# Minibinder design review: Coxiella burnetii stringent starvation protein A homolog

The target is the GST C-terminal domain of the stringent starvation protein A homolog from Coxiella burnetii.

Target sequence: YPVARSRCRLLMYRIERNFYHSMKIIEEGTPKQAETEREFLTKELIELDPVFGEKTYFMNDDFTLVDCVMAPLLWRLPHLGVHVPPRAAKSMYKYKKLIFERESFKASLSESESEL

Starting binder sequence: MESSDERQEVKLAIELLKELVENDPEYVKVAEEIEEELDKGGDLEEVIAKIFKVMFRYFRKGRFFSFLQ

Predicted starting complex, target first:
Amino acid sequence: YPVARSRCRLLMYRIERNFYHSMKIIEEGTPKQAETEREFLTKELIELDPVFGEKTYFMNDDFTLVDCVMAPLLWRLPHLGVHVPPRAAKSMYKYKKLIFERESFKASLSESESEL
Amino acid sequence: MESSDERQEVKLAIELLKELVENDPEYVKVAEEIEEELDKGGDLEEVIAKIFKVMFRYFRKGRFFSFLQ
Repeated sequence: YPVARSRCRLLMYRIERNFYHSMKIIEEGTPKQAETEREFLTKELIELDPVFGEKTYFMNDDFTLVDCVMAPLLWRLPHLGVHVPPRAAKSMYKYKKLIFERESFKASLSESESEL
Repeated sequence: MESSDERQEVKLAIELLKELVENDPEYVKVAEEIEEELDKGGDLEEVIAKIFKVMFRYFRKGRFFSFLQ
């Protein structure tokens, strides 16, 4: 309730600062900066793997806004050349499959999203 | 339509989204429209799809949340 709301805000802040910021560097940085940042992001996601395995959704039994922030991140990783080894991140890949197989997520990738 | 708990969590998600995009009136309006659809008993998967779409676009445009609160 208030604690859960504050926890969600903290998690979204950390995801944005730690992961989305790195992804921007990968897109806009020099090749050397991008490669260094890919390695950093991979290490961070591997370290986070146990957290992906704690609950059905990210740190919660039910779907939350945190999952809406996490899903675009995970979807973009291979497009940015970030290939987290599946054996090092089994729970993250299980979570990724859960989210990407939702009809809601698949629908979000439709051509009509450009009309927003 | 699986869980009433999930519908409540989606309602909370939209409320938080409105706060986090408060500096972007276009996105506040979109979040309010999504909330109205949910409140009218709209299909949960369709509502969630719209939330995903908003997040994809928001971050693709290089926007970052407001953590002023």

All structures and binding effects described here are computed, and none has been measured.

## Round 1: E to Y at position 19

Substituting E to Y at position 19, in binder helix 1, is predicted to be damaging. E19 forms salt bridges with target R5 and R9, whereas the tyrosine only rests against R9. A neutral ring seems a poor exchange for a negative charge beside these arginines. The starting design remains the parent, the best design so far and the base for the next substitution.

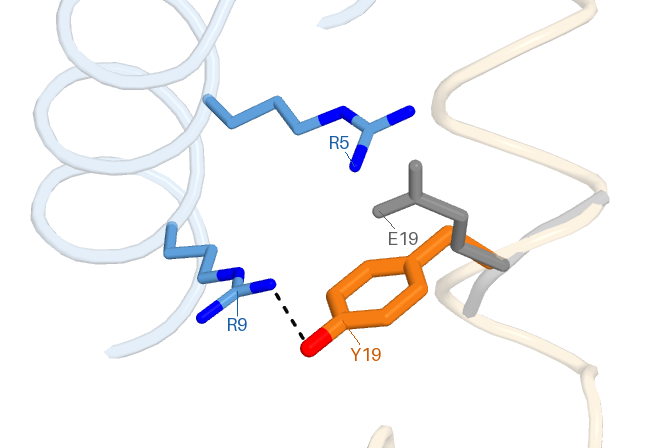
E to Y at position 19, with the old side chain in gray, the new one in orange, and target R5 and R9 in blue. In every panel, a dashed line is a polar contact in that particular model; the text follows the consensus of the predictions, so the two can differ.

## Round 2: E to A at position 9

Computed binding stays about level with E to A at position 9, in helix 1. The glutamate lies against target D62, putting like charges close together. Alanine removes that pairing but only grazes target F63, so relief from repulsion may be offset by lost packing. The parent is kept.

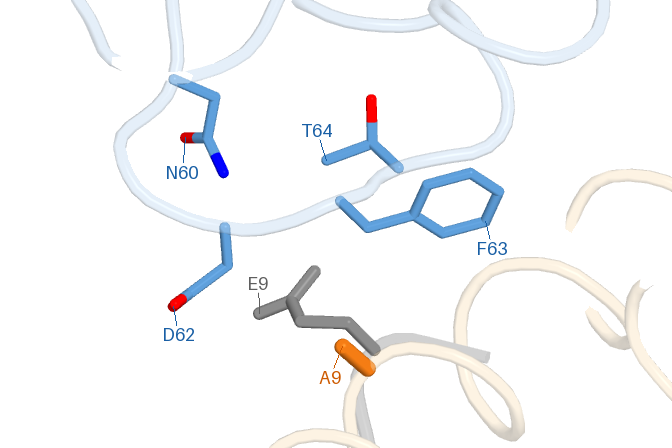
E to A at position 9, with target N60, D62, F63 and T64.

## Round 3: F to I at position 67

In helix 4, F to I at position 67 is predicted to be tolerated, without a gain. F67 sits against target M12 and Y13, while isoleucine makes no lasting contact with the target. This suggests that the packing near the binder's C terminus contributes little. The parent retains F67.

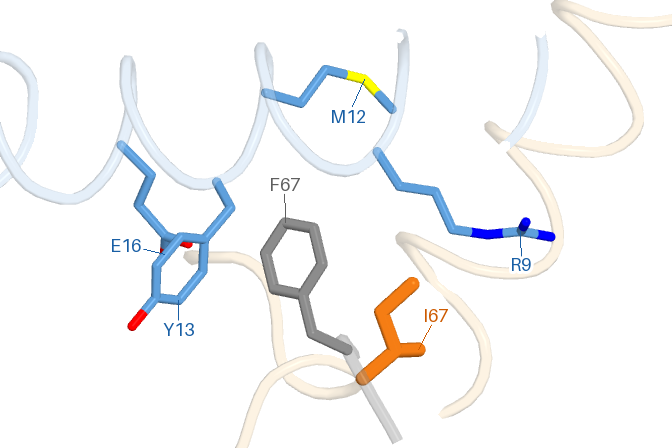
F to I at position 67, with target R9, M12, Y13 and E16.

## Round 4: E to W at position 45

Changing E to W at position 45, in helix 3, leaves computed binding essentially unchanged. E45 forms a salt bridge with target R102 and hydrogen bonds with target S104, including its backbone. Tryptophan gives these up and leans on target A107. Either the new packing compensates, or the polar contacts are worth little to begin with. The substitution is not adopted.

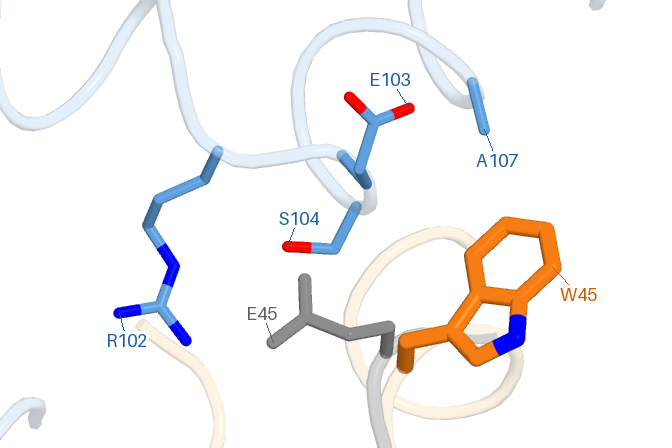
E to W at position 45, with target R102, E103, S104 and A107.

## Round 5: E to D at position 45

With E to D at position 45, the modelled interface improves greatly. Aspartate keeps the charge on a shorter side chain, losing the salt bridge to target R102 and the hydrogen bonds to S104, against which it now simply rests. Elsewhere, binder L16 gains contact with target M12, and binder A49 with target S108.

The shorter residue may let the helices settle differently, although these contacts do not readily explain so large a gain. The D45 design becomes the parent.

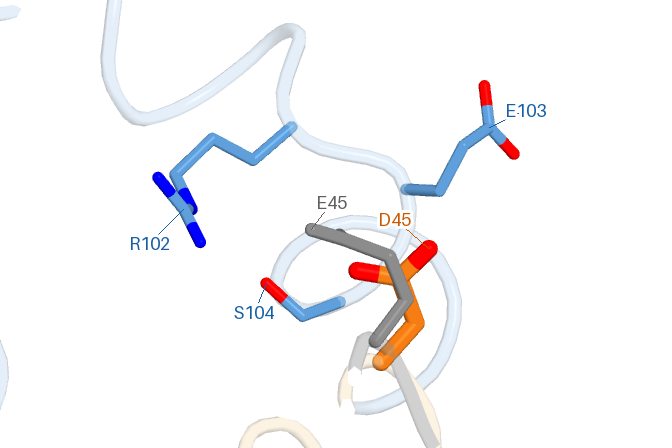
E to D at position 45, with target R102, E103 and S104.

## Round 6: E to A at position 9

On the new parent, E to A at position 9 is computed to be neutral. Close contact with the like-charged target D62 again gives way to a glancing touch on F63. Binder D45 also loses contact with target S104, and binder A49 with target S108. Removing the apparent charge conflict helps in neither background, and E9 stays.

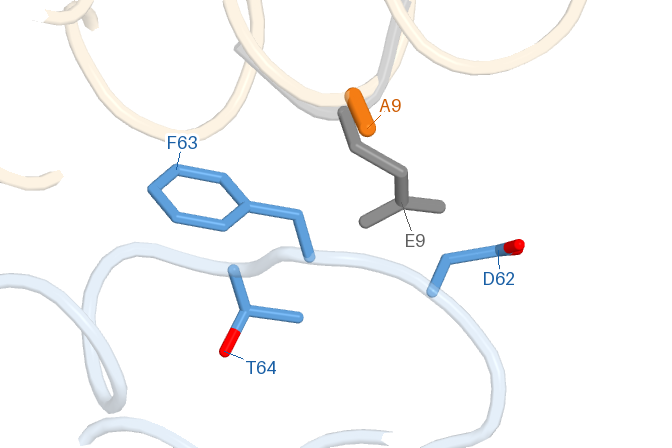
E to A at position 9, with target D62, F63 and T64.

## Round 7: F to L at position 56

After F to L at position 56, in helix 3, computed binding goes down sharply. The phenylalanine lies against a hydrophobic patch of target P72, W75, F105 and L109. Leucine keeps P72 and L109 and adds S108, but no longer reaches the aromatic W75 and F105.

Helix 1 contacts also shift: binder L12 moves from target Y1 to A4 and R5, and binder L20 leaves target M12. A new salt bridge from binder E15 to target R5 does not rescue the design. Position 56 probably needs the reach and flat face of a ring, and the parent keeps F56.

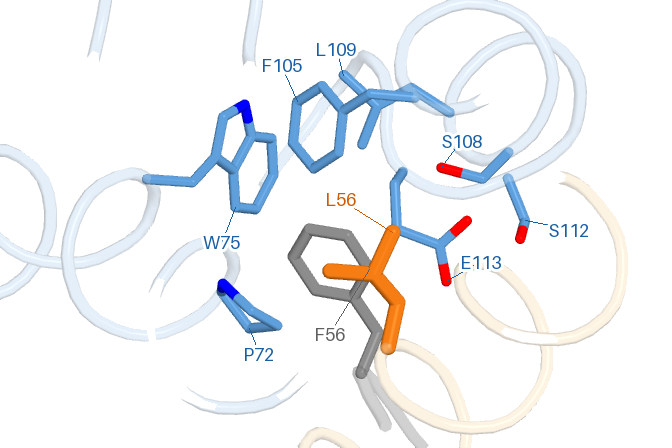
F to L at position 56, with target residues including P72, W75, F105, S108 and L109.

## Round 8: E to W at position 6

The substitution E to W at position 6, in helix 1, is computed to be strongly unfavorable. It trades a salt bridge with target R102 for packing against target Y57, D62 and F63. In helix 3, binder D45 and A49 lose contacts along the target's S104, A107 and S108. Both the missing charge pair and displacement by the bulky ring could contribute. The parent is unchanged.

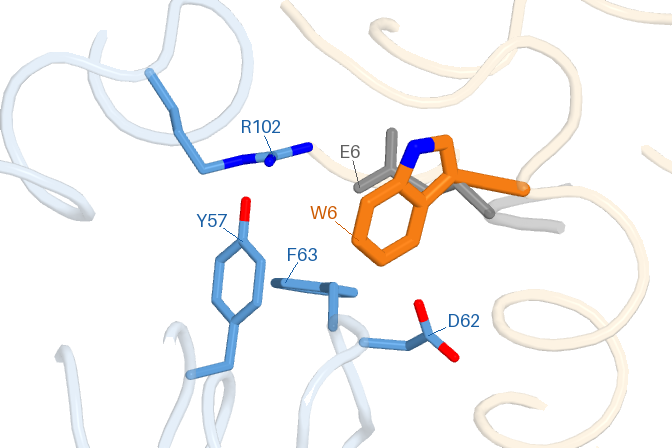
E to W at position 6, with target Y57, D62, F63 and R102.

## Round 9: L to N at position 17

Also in helix 1, L to N at position 17 is predicted to be severely damaging. L17 makes hydrophobic contact with target L65. With asparagine, the binder cannot be placed reliably on the target, so there are no new contacts to interpret. A polar amide may disrupt either this nonpolar contact or the binder's own helix packing. L17 is retained.

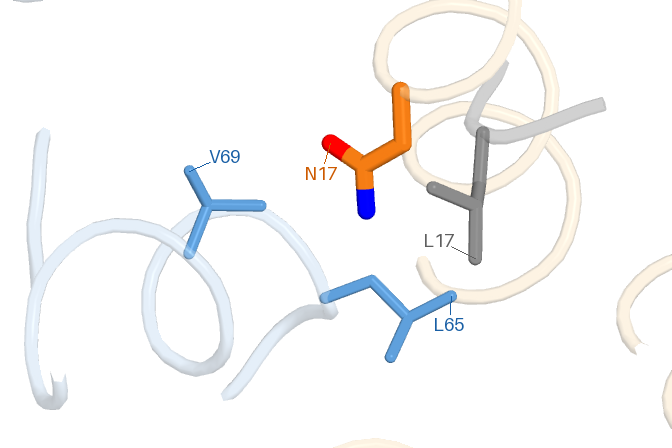
L to N at position 17, with target L65 and V69.

## Round 10: Q to L at position 8

Switching Q to L at position 8, in helix 1, makes little difference to computed binding. Neither side chain engages the target consistently. Binder F67 gains contact with target R9 while binder F64 loses target H21 and K24, another hint that helix 4 packing can vary at little cost. The parent stands.

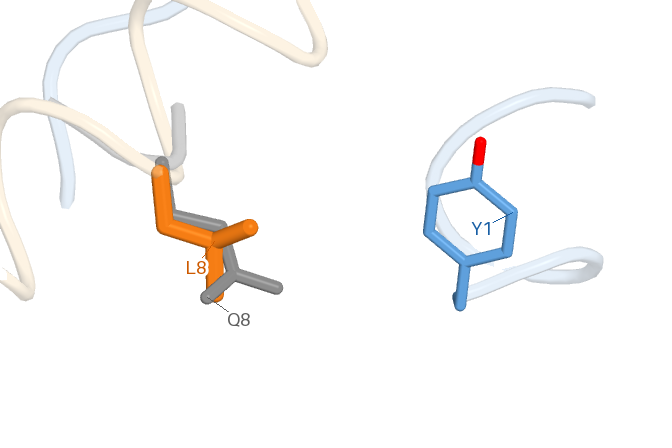
Q to L at position 8, with target Y1.

## Round 11: I to L at position 51

In helix 3, I to L at position 51 is predicted to be advantageous. Isoleucine sits against target C68, whereas leucine only brushes L65 and C68, so direct contact does not explain the gain.

Elsewhere, binder L20 picks up target R9, binder D45 reaches target E103, and binder F52 meets target P72. Binder L12, L16 and A49 lose target Y1, R9 and S104, respectively. Leucine branches farther from the backbone and generally suits helices better, which may help seat its neighbors. L51 joins D45 in the parent.

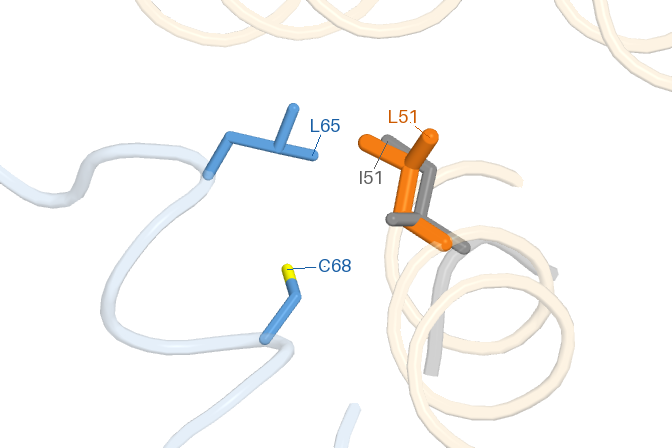
I to L at position 51, with target L65 and C68.

## Round 12: M to W at position 55

With M to W at position 55, in helix 3, the modelled interface deteriorates markedly. Methionine fits against target L65, C68 and V69. Tryptophan keeps these and extends to target Y20 and P72. However, neighboring binder F56, which in this parent lies against target Y20, M23 and R76, loses those partners and contacts W75 instead. The large ring appears to crowd its neighbor out of place. The parent keeps M55.

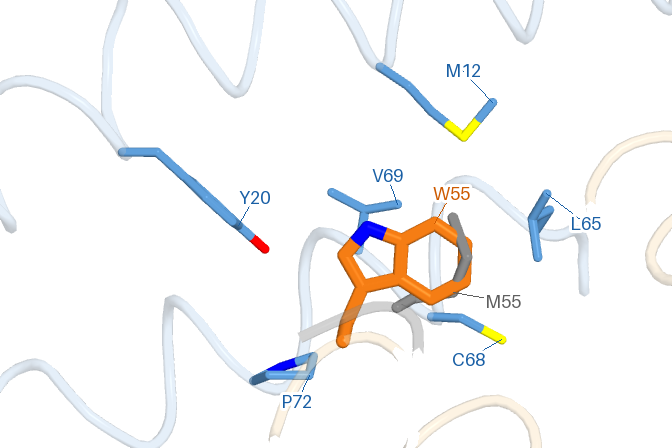
M to W at position 55, with target M12, Y20, L65, C68, V69 and P72.

## Round 13: L to M at position 17

Substituting L to M at position 17 is predicted to be tolerated but brings no clear benefit. In this parent, leucine only skims target L65. Methionine meets it more fully, while binder L16 loses target M12. Together with the asparagine result, this suggests that hydrophobic character matters more here than exact shape. The substitution is not carried forward.

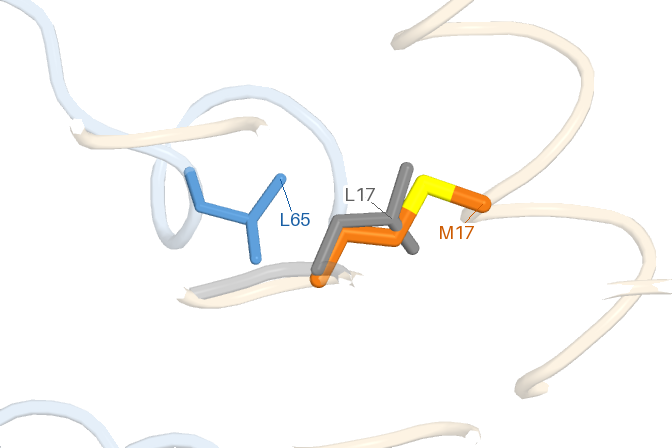
L to M at position 17, with target L65.

## Round 14: F to Y at position 56

Computed binding goes up with F to Y at position 56. Tyrosine preserves the ring's contacts with target Y20, M23, P72 and R76 and adds a hydrogen bond to R76. Binder R60 also moves away from the like-charged target R76 and gains contact with target Y20, while binder F52 adds target A71.

Unlike leucine, tyrosine keeps the aromatic surface, and its hydroxyl offers a polar partner for the arginine, which plausibly accounts for the gain. The parent now carries D45, L51 and Y56.

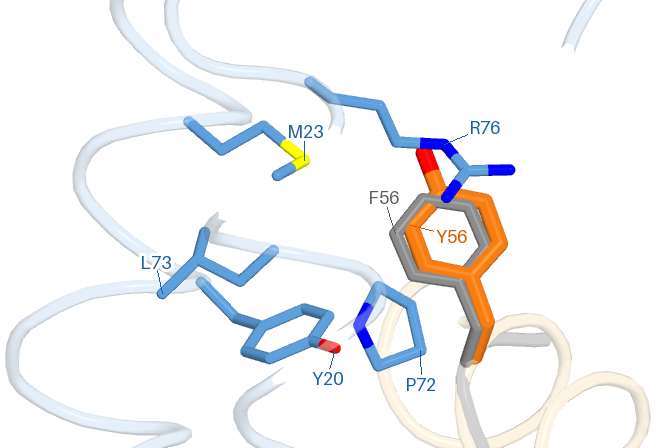
F to Y at position 56, with target Y20, M23, P72, L73 and R76.

## Round 15: M to F at position 55

Changing M to F at position 55 is computed to be highly unfavorable. Phenylalanine retains target L65, C68 and V69 and adds M12, while binder E9 loses its packing against target D62. These modest changes do not explain the size of the drop. Since tryptophan also fares badly, the site probably suits a slender, flexible chain better than a rigid ring. M55 stays.

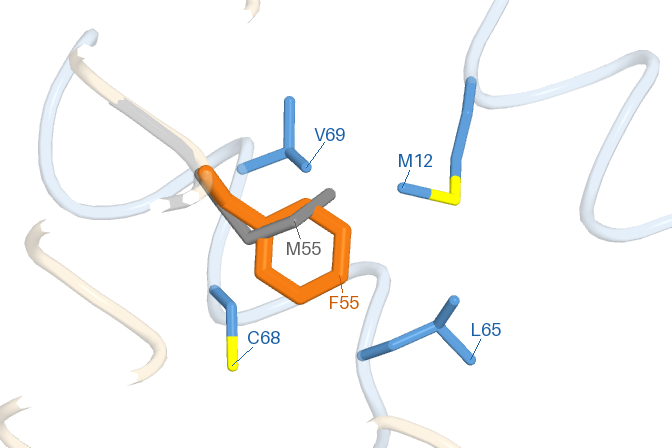
M to F at position 55, with target M12, L65, C68 and V69.

## Round 16: L to P at position 16

The modelled interface deteriorates with L to P at position 16, in helix 1. Leucine spans target R9, M12 and L65, whereas proline makes only faint contact with L65. Binder R60 also loses target Y20, though binder L68 gains target Y13. Beyond the lost packing, proline lacks a backbone amide hydrogen and may distort the helix. The parent is kept.

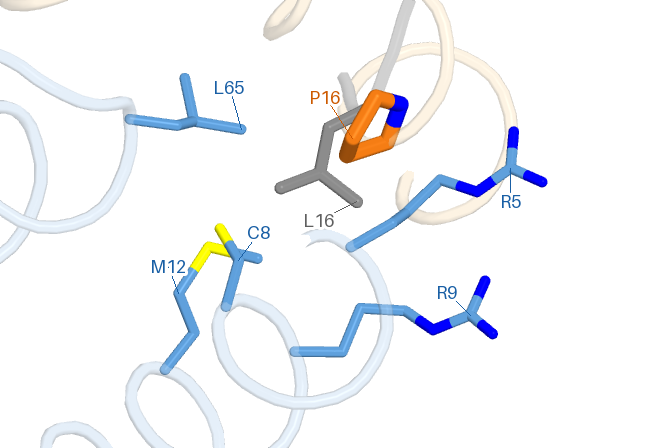
L to P at position 16, with target R5, C8, R9, M12 and L65.

## Round 17: D to E at position 45

The reversion D to E at position 45 is predicted to be roughly neutral. Aspartate rests on target S104, while glutamate lightly touches E103 and S104 without recovering its original salt bridge. Binder F64 gains target M12, and binder K53 loses target S108. The large advantage of aspartate in round 5 therefore seems to depend on the surrounding sequence, which now includes L51 and Y56. The parent retains D45.

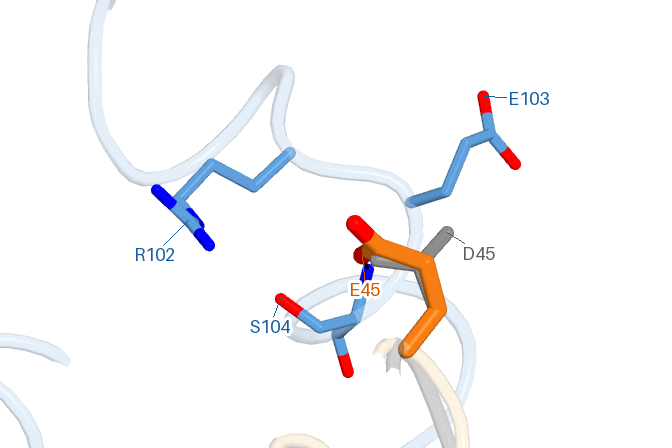
D to E at position 45, with target R102, E103 and S104.

## The final design

The best design is the parent from round 14, combining E to D at position 45, I to L at position 51 and F to Y at position 56. Its predicted binding is far better than that of the starting design, and its interface is modelled with confidence.

Final binder sequence: MESSDERQEVKLAIELLKELVENDPEYVKVAEEIEEELDKGGDLDEVIAKLFKVMYRYFRKGRFFSFLQ

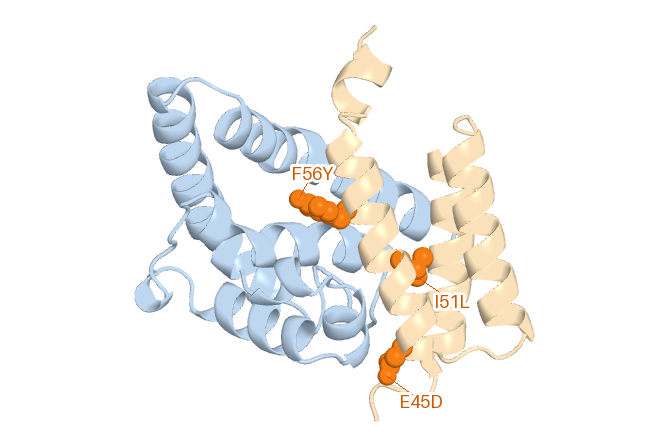
The whole final complex, with the target in pale blue, the binder in pale orange and the side chains that differ from the start as orange spheres.

## What this target wants from a binder

The predictions favor a hydrophobic center on binder helix 3. Position 56 does best with an aromatic ring, preferably tyrosine, which lies against target Y20, M23 and P72 and hydrogen bonds to R76. Position 55 favors flexible methionine against target L65, C68 and V69, and position 51 favors leucine over isoleucine. Binder F52 nestles among target residues including F63, C68, I99 and F105, flanked by binder I48 and F59, although no round tests these positions.

On helix 1, the models favor leucine at position 16 and a hydrophobic residue at 17, together with glutamates at 6 and 19, which pair with target R102 and R5 in the final design. Aspartate is a reasonable choice at position 45, though its advantage depends on context. Positions 8, 9 and 67 accept the substitutions tried.

The predictions argue against aromatic bulk at binder positions 6 and 55, loss of the ring at 56, proline at 16, a polar amide at 17 and tyrosine in place of the charge at 19. Extra contacts alone are a poor guide: both rings at position 55 touch more of the target, yet computed binding falls steeply.